The target was a GIY-YIG nuclease family protein from Neisseriaceae, with this sequence: MRNNSFILHQYFNSLKRYSFNELDTIKELNGIYILFEKGEKFADMDRVVLVGTHNRQNGLVKRLAEHIRHNKDRSILRKHIGRAILNRNNQQELLEQWDRDLTPRESYEYWNGKLDYVGLDIIEQVVSYYVQKNLTFAIIPFETAQERSLWKSRIIATLAKANILVNGAVMSSEGWLGKFATNANIVKRGMWVVQNLGGKELTDEEVDDLIK

Its site was mostly helical, with aliphatic side chains and tyrosines set among polar and charged residues. The starting design was a 94-residue minibinder: MSKKEIKKIIIKFITNFESLFESLLEAIPEDLKEEAIEFLSKYFKKIVKKLFSKLGDEEKLKKLDKLFDDYDKSKGKDGNEAFRTLAKKIIKLL

A model of the two together, with the target as the first chain:
Amino acid sequence: MRNNSFILHQYFNSLKRYSFNELDTIKELNGIYILFEKGEKFADMDRVVLVGTHNRQNGLVKRLAEHIRHNKDRSILRKHIGRAILNRNNQQELLEQWDRDLTPRESYEYWNGKLDYVGLDIIEQVVSYYVQKNLTFAIIPFETAQERSLWKSRIIATLAKANILVNGAVMSSEGWLGKFATNANIVKRGMWVVQNLGGKELTDEEVDDLIK
Amino acid sequence: MSKKEIKKIIIKFITNFESLFESLLEAIPEDLKEEAIEFLSKYFKKIVKKLFSKLGDEEKLKKLDKLFDDYDKSKGKDGNEAFRTLAKKIIKLL
Repeated sequence: MRNNSFILHQYFNSLKRYSFNELDTIKELNGIYILFEKGEKFADMDRVVLVGTHNRQNGLVKRLAEHIRHNKDRSILRKHIGRAILNRNNQQELLEQWDRDLTPRESYEYWNGKLDYVGLDIIEQVVSYYVQKNLTFAIIPFETAQERSLWKSRIIATLAKANILVNGAVMSSEGWLGKFATNANIVKRGMWVVQNLGGKELTDEEVDDLIK
Repeated sequence: MSKKEIKKIIIKFITNFESLFESLLEAIPEDLKEEAIEFLSKYFKKIVKKLFSKLGDEEKLKKLDKLFDDYDKSKGKDGNEAFRTLAKKIIKLL
């Protein structure tokens, strides 16, 4: 019986791999990105932890750069990672502040004794560090926003459904930070994703077309 | 802003940072913890020194620098323990 999640992992692992310190080497202007996380495996391969993309034409590298810099409200990946860090260590007061959409106007003013933003700035910097040190990615070019959205959503659905059907348990490592995520779907599906999880999977033919 | 208000801000920052320091180190992979400790230490010292300078007490500022130097010598052995000791000593200095 065909396992499209396994085939997709073989394909994604075969692609050129980037770290976030290599953003200036990326030649692709438009596409989707497939994130892997240090220590997370699927068989002998690196396990996919996120599929993402960008809306603006030619905005691929700019979108990727948003994951390694402030502000959590521009990157849902950053927001989920910060939540998991805080939740893991029962930092509920700061977690509640992290969840708020805090306009960053006061970032320049927290040095003047407005301590309610100091903790959030620290978490922002640690999340940037975490992403840069632990995440790598591959790129699949797609020219149009419609293509990028379609392929992203269908790949997410394919991987997420495969992840839950393996004895009803996610195959993430015991130490994966995402096990402490505040959203149950991240914990359950083993990816830093909360949307598209129940969507239409790729057909066998669509997988064959992608990997050609 | 009064000296009393500045001292309250410093204490709140130190207390919140101590909790975050422990949480962040637990989340960071072991092979990256030395870099994380160095980053967090620089961030902490920068803010505390800026706030202390607003107190206008040059002797306390010199004592603070000595506390930072002592911490730097011990942080590589046990970052959490060294930081707790630093935090306690800064609060006593206020």

All structures and binding outcomes described here were predicted by a computer model, and none was measured. Each step made one replacement in the baseline, the best design up to that point. At the outset, the model could not place the binder reliably on the target.

The first step, Ala36→Thr in the binder's second helix, left predicted binding about the same. Adding a hydroxyl and a branch produced no dependable binding mode, so there were no contacts to interpret, and alanine stayed.

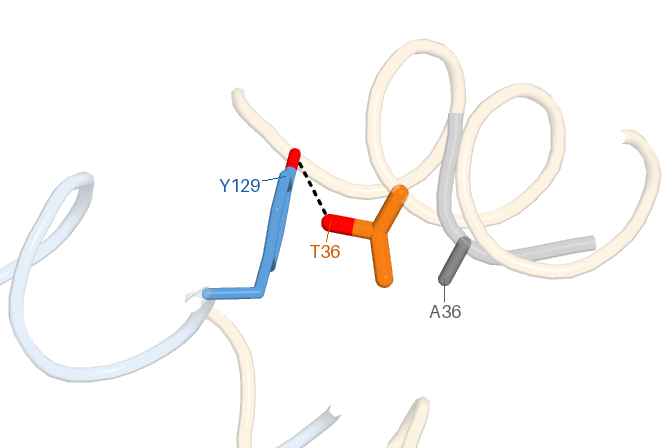
Ala36→Thr beside target Tyr129, with the old side chain in gray, the new one in orange and the target in blue. Throughout, dashed lines are the polar contacts of just the one model drawn; a bond that most other predictions lack is treated as absent in the text.

Ala27→Tyr, in the first helix, made the design less likely to bind, by the model. The binder's placement was uncertain with either the methyl group or the large ring, leaving the cause unclear.

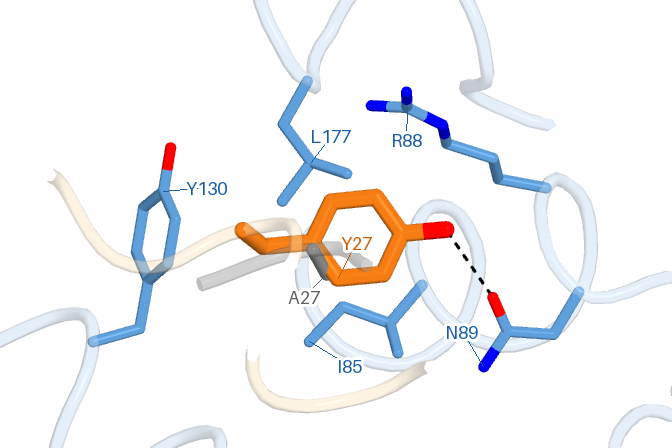
Ala27→Tyr with target Ile85, Arg88, Asn89, Tyr130 and Leu177.

With Ser19→Ile, also in the first helix, the prediction hardly moved. Exchanging a small polar side chain for a hydrophobic one did not settle the complex, and the starting design remained the baseline.

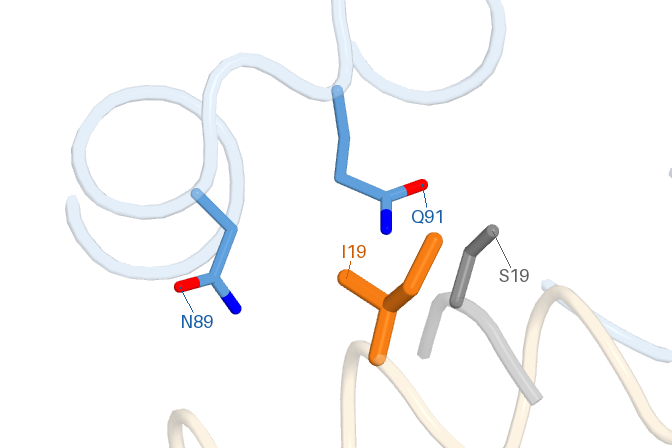
Ser19→Ile near target Asn89 and Gln91.

Ile28→Met, in the loop between the two helices, strengthened predicted binding. The binder now took a defined position, with Met28 lying against target Tyr129 and Tyr130. Methionine is longer and more flexible than isoleucine, which may have let it fit against these rings. This design became the baseline.

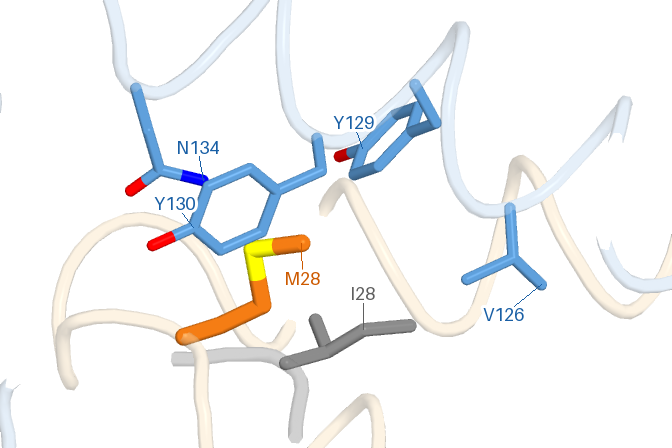
Ile28→Met with target Val126, Tyr129, Tyr130 and Asn134.

Ser19→Ile was tried on this new baseline, and predicted binding was weaker. Serine had formed a hydrogen bond with target Gln91, whereas isoleucine only rested against Asn89 and Gln91. Nonpolar contact with these amides probably did not repay the lost bond, and serine was kept.

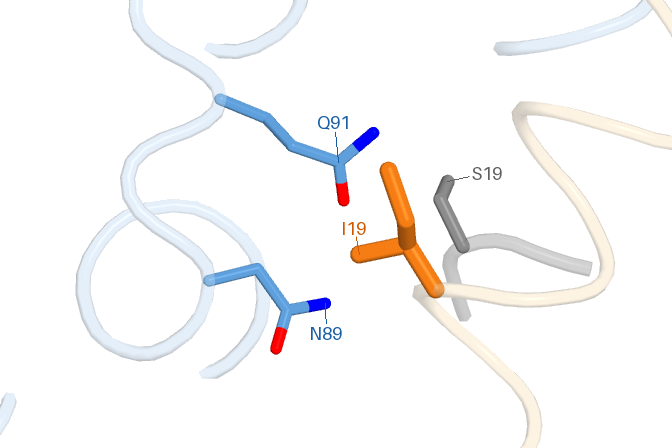
Ser19→Ile beside the target amides Asn89 and Gln91.

After Ala27→Trp, the model rated binding less likely. Alanine had just grazed target Arg88 and Tyr130, and with tryptophan the binder could no longer be placed reliably. Together with the earlier tyrosine result, this suggested too little room for a large ring.

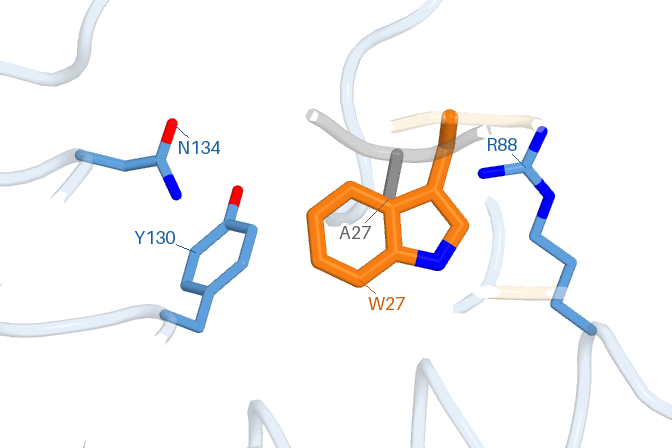
Ala27→Trp with target Arg88, Tyr130 and Asn134.

Ala36→Tyr weakened predicted binding. The binder's alanine had sat against target Tyr129 and hydrogen-bonded to it through the backbone, while the variant had no well-defined binding mode. So close an approach probably could not accommodate an aromatic side chain.

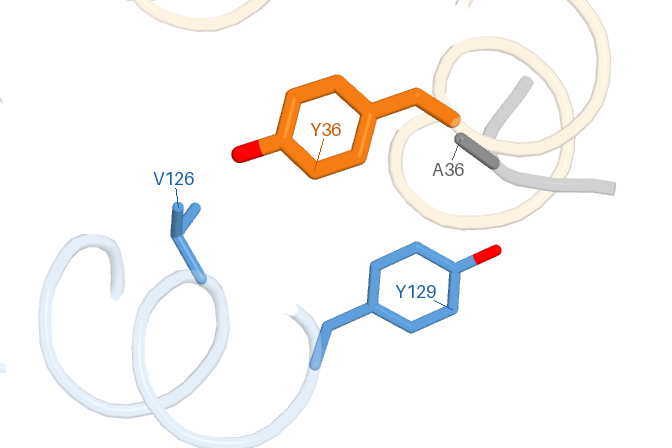
Ala36→Tyr near target Val126 and Tyr129.

Ser23→Glu, in the first helix, lowered the modelled likelihood of binding. Serine had made a hydrogen bond to target Asn89, and glutamate left the whole arrangement uncertain. Although target Arg88 offered a positive charge nearby, the longer side chain may not have fitted where serine did.

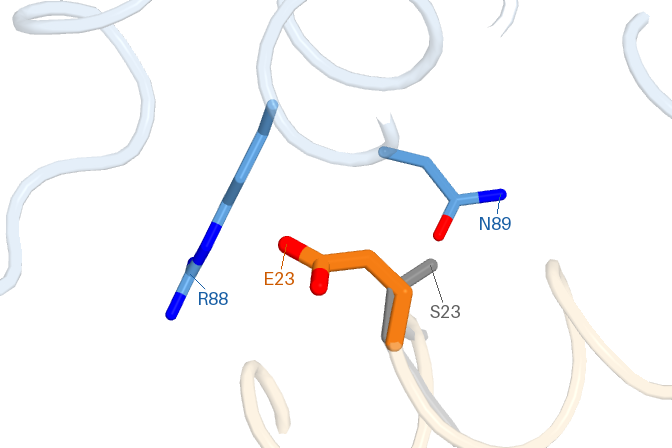
Ser23→Glu beside target Arg88 and Asn89.

Tyr43→Leu, in the second helix, gave stronger predicted binding and was carried forward. Tyrosine had hydrogen-bonded to target Asp121 and pressed against Ile122 and Gln125, while leucine only brushed the latter pair. Elsewhere, binder Leu20, Ser23 and Met28 gained contact with target Val126, Arg88 and Asn134, respectively. Target Asp116 lost its salt bridge with binder Lys12 and its hydrogen bond with Asn16. Since leucine itself touched less, the benefit may have come from letting the binder settle differently.

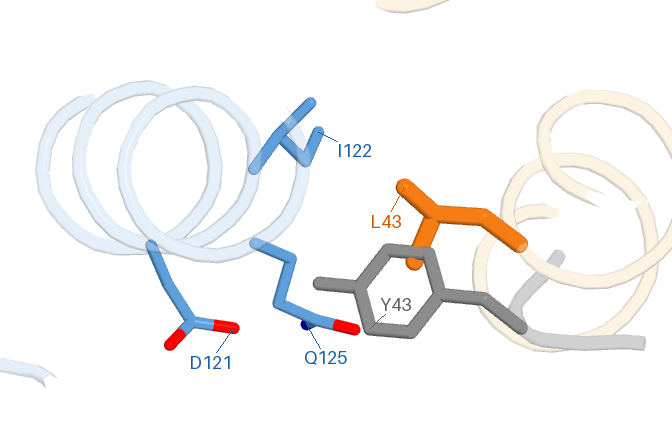
Tyr43→Leu with target Asp121, Ile122 and Gln125.

With Leu40→Gln, in the same helix, predicted binding fell. Leucine had lightly touched target Val126, and glutamine found no consistent partner. Binder Ser19 gained hydrogen bonds to target Asn89 and Gln91, but Ser23 lost its bond to Asn89, and Leu20 shifted from target Val126 to Ile122. The leucine at position 40, which was retained, may have supported the binder's hydrophobic face from behind.

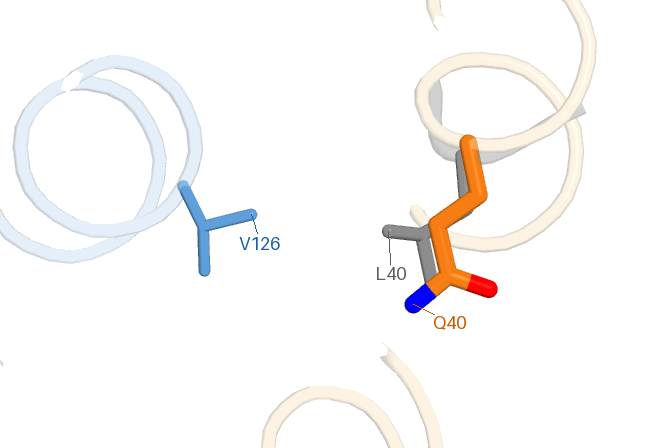
Leu40→Gln near target Val126.

Glu35→Phe, in the second helix, made the design far less likely to bind, by the model. Glutamate had lain along target Lys133 and formed a salt bridge with it. Phenylalanine could offer no such charge pairing, a likely reason that no reliable complex emerged.

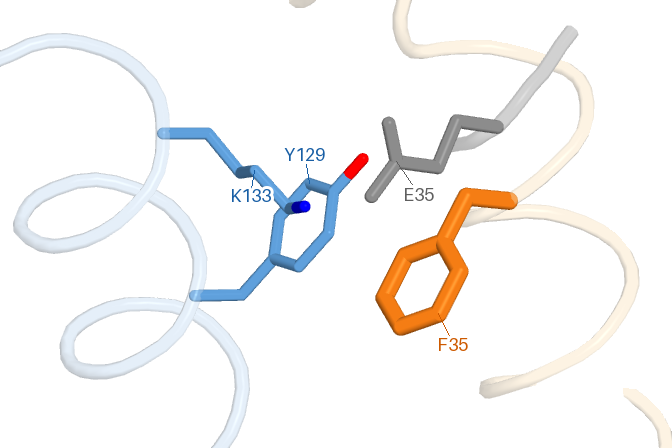
Glu35→Phe with target Tyr129 and Lys133.

Glu35→Asp, at the same position, strengthened predicted binding and joined the baseline. Aspartate preserved the salt bridge to target Lys133 and added a hydrogen bond to Tyr129, while binder Met28 regained contact with that ring. The shorter side chain apparently held the carboxylate where it could serve both partners.

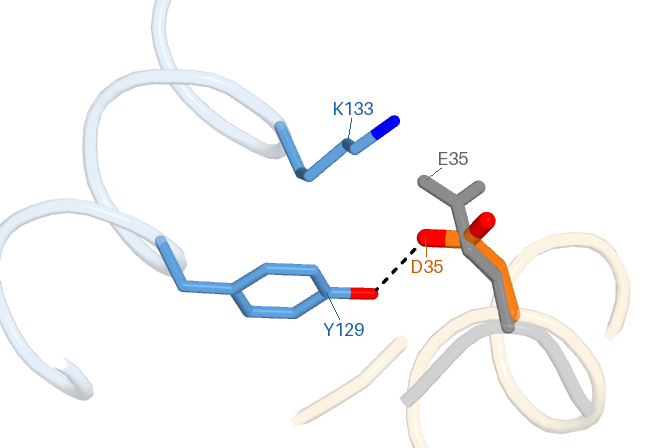
Glu35→Asp with target Tyr129 and Lys133.

Leu20→Ser, in the first helix, left predicted binding much weaker. Where leucine had packed against target Val126, serine made only glancing contact with Asn89, Gln91 and Ile123. The small polar side chain probably left a hydrophobic part of the site poorly covered.

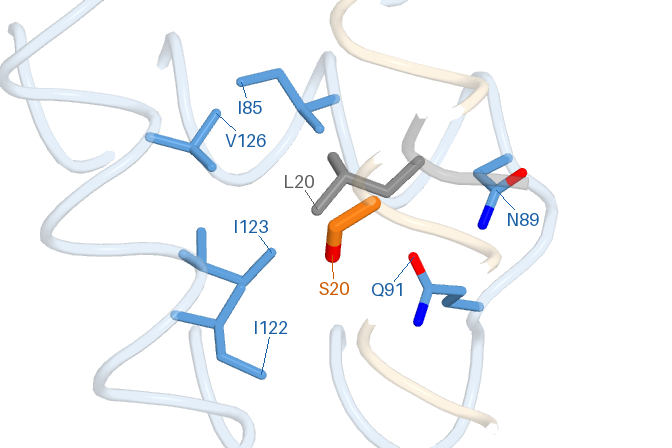
Leu20→Ser among target Asn89, Gln91, Ile122, Ile123 and Val126.

Ser19→Ile, repeated with Leu43 and Asp35 now in the binder, made no appreciable difference to the prediction and was not kept. In this baseline serine merely skimmed target Asn89, with no bond to Gln91 to lose, which may explain the milder outcome. Isoleucine packed against Asn89, and binder Met1, Lys12 and Leu32 picked up contacts with target Trp111, Leu115 and Lys38, respectively, without net benefit.

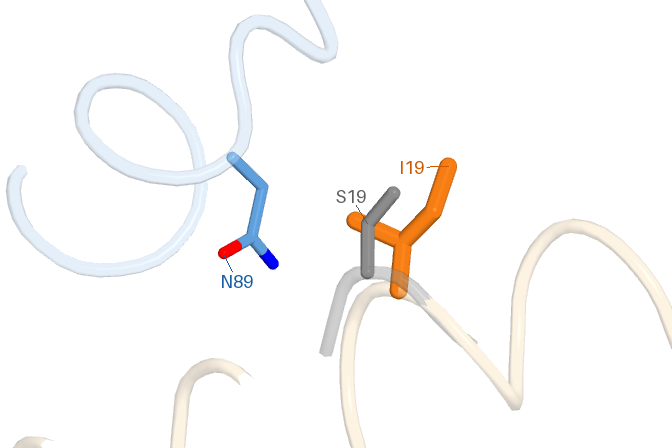
Ser19→Ile beside target Asn89.

Phe39→Asp, in the second helix, sharply reduced the modelled likelihood of binding. The ring had spanned target Gln125, Val126 and Tyr129, and with aspartate the binder had no settled position. Putting a charge on this largely nonpolar patch was probably costly, as was losing the ring.

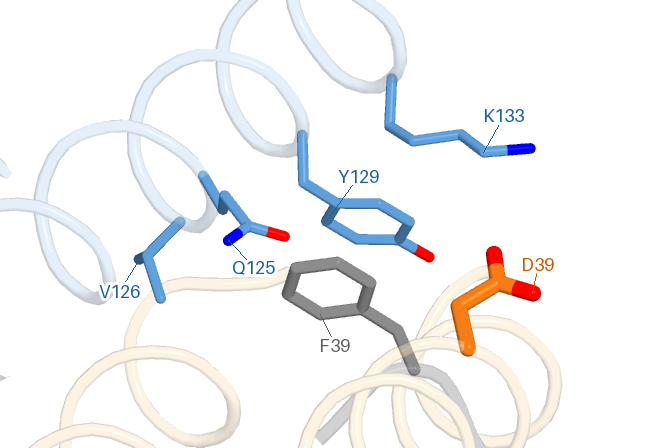
Phe39→Asp with target Gln125, Val126, Tyr129 and Lys133.

With Phe39→Ile, predicted binding was also far weaker, and the placement was again uncertain. Hydrophobic character alone therefore seemed insufficient: the patch appeared to need the reach or flat shape of phenylalanine, which stayed.

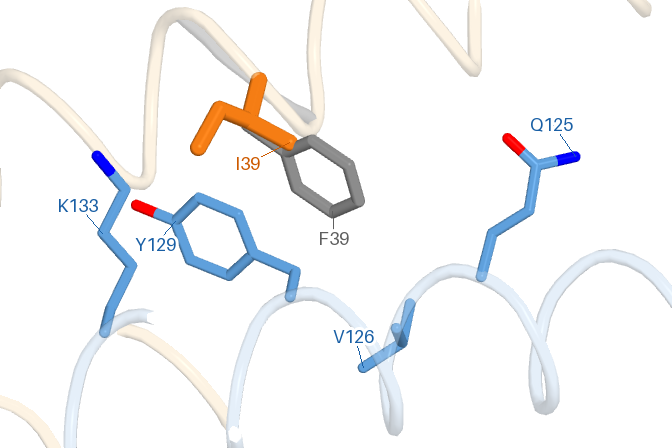
Phe39→Ile, laid onto the baseline's pose, with target Gln125, Val126, Tyr129 and Lys133.

Pro29→Trp, in the binder's loop, left the design about as likely to bind, by the model. Proline had rested on target Lys38. Tryptophan contacted both Lys38 and Gly39 and hydrogen-bonded to the Lys38 backbone. However, binder Leu32 traded target Lys133 for Lys38, and Leu20 and Met28 lost their contacts with target Val126 and Asn134. The gains and losses appeared to cancel, and proline was retained.

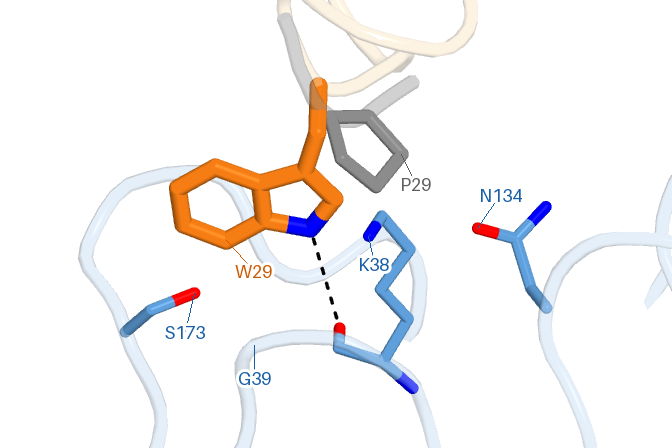
Pro29→Trp with target Lys38, Gly39, Asn134 and Ser173.

Leu20→Ile made predicted binding much stronger and was adopted. Leucine had leaned on target Val126, whereas isoleucine engaged Ile122 and Ile123 as well. Binder Asn16 and Ser19 gained backbone hydrogen bonds to target Gln91 and Asn89, respectively, and Ser19 also packed against Gln91, although Ser23 lost its bond to Asn89. Leucine and isoleucine are the same size, so the gain probably came from shape, with branching nearer the backbone seating the first helix more snugly.

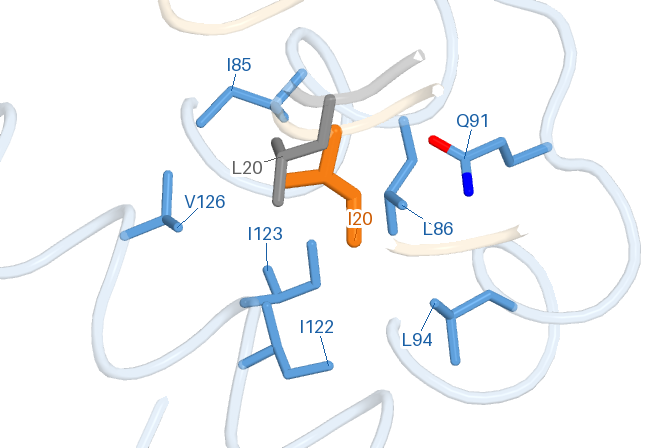
Leu20→Ile among target Ile85, Gln91, Ile122, Ile123 and Val126.

The best design combined Ile28→Met + Tyr43→Leu + Glu35→Asp + Leu20→Ile. It had a confidently modelled interface and far stronger predicted binding than the start. Its sequence was: MSKKEIKKIIIKFITNFESIFESLLEAMPEDLKEDAIEFLSKLFKKIVKKLFSKLGDEEKLKKLDKLFDDYDKSKGKDGNEAFRTLAKKIIKLL

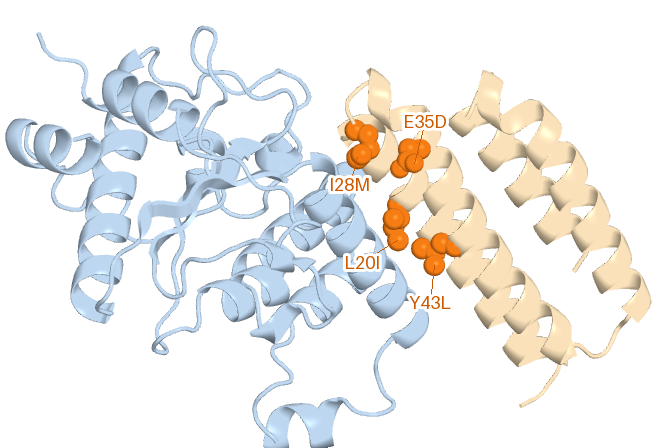
The final complex, with the target in pale blue, the binder in pale orange and the side chains that differ from the start as orange spheres.

Overall, the predictions favored a well-fitted hydrophobic face along the target helix running through Ile122, Val126, Tyr129 and Tyr130. On the binder, this meant isoleucine at 20, flexible methionine at 28 and the phenylalanine ring at 39, with leucine preferred to glutamine at 40 and to tyrosine at 43. Binder Phe13, Phe17, Leu24 and Ile47 also lay against this helix, but were never varied. Around that core, the model preferred a short acid at 35 for target Lys133 and Tyr129, serine at 23 near target Ile85 and Arg88, and alanine at 27 and 36.

The predictions argued most strongly against serine at binder position 20, aspartate or isoleucine at 39, and phenylalanine in place of the acid at 35. They also disfavored large rings at 27 and 36 and glutamate at 23, while added hydrophobic bulk at 19 or 29 brought no predicted gain.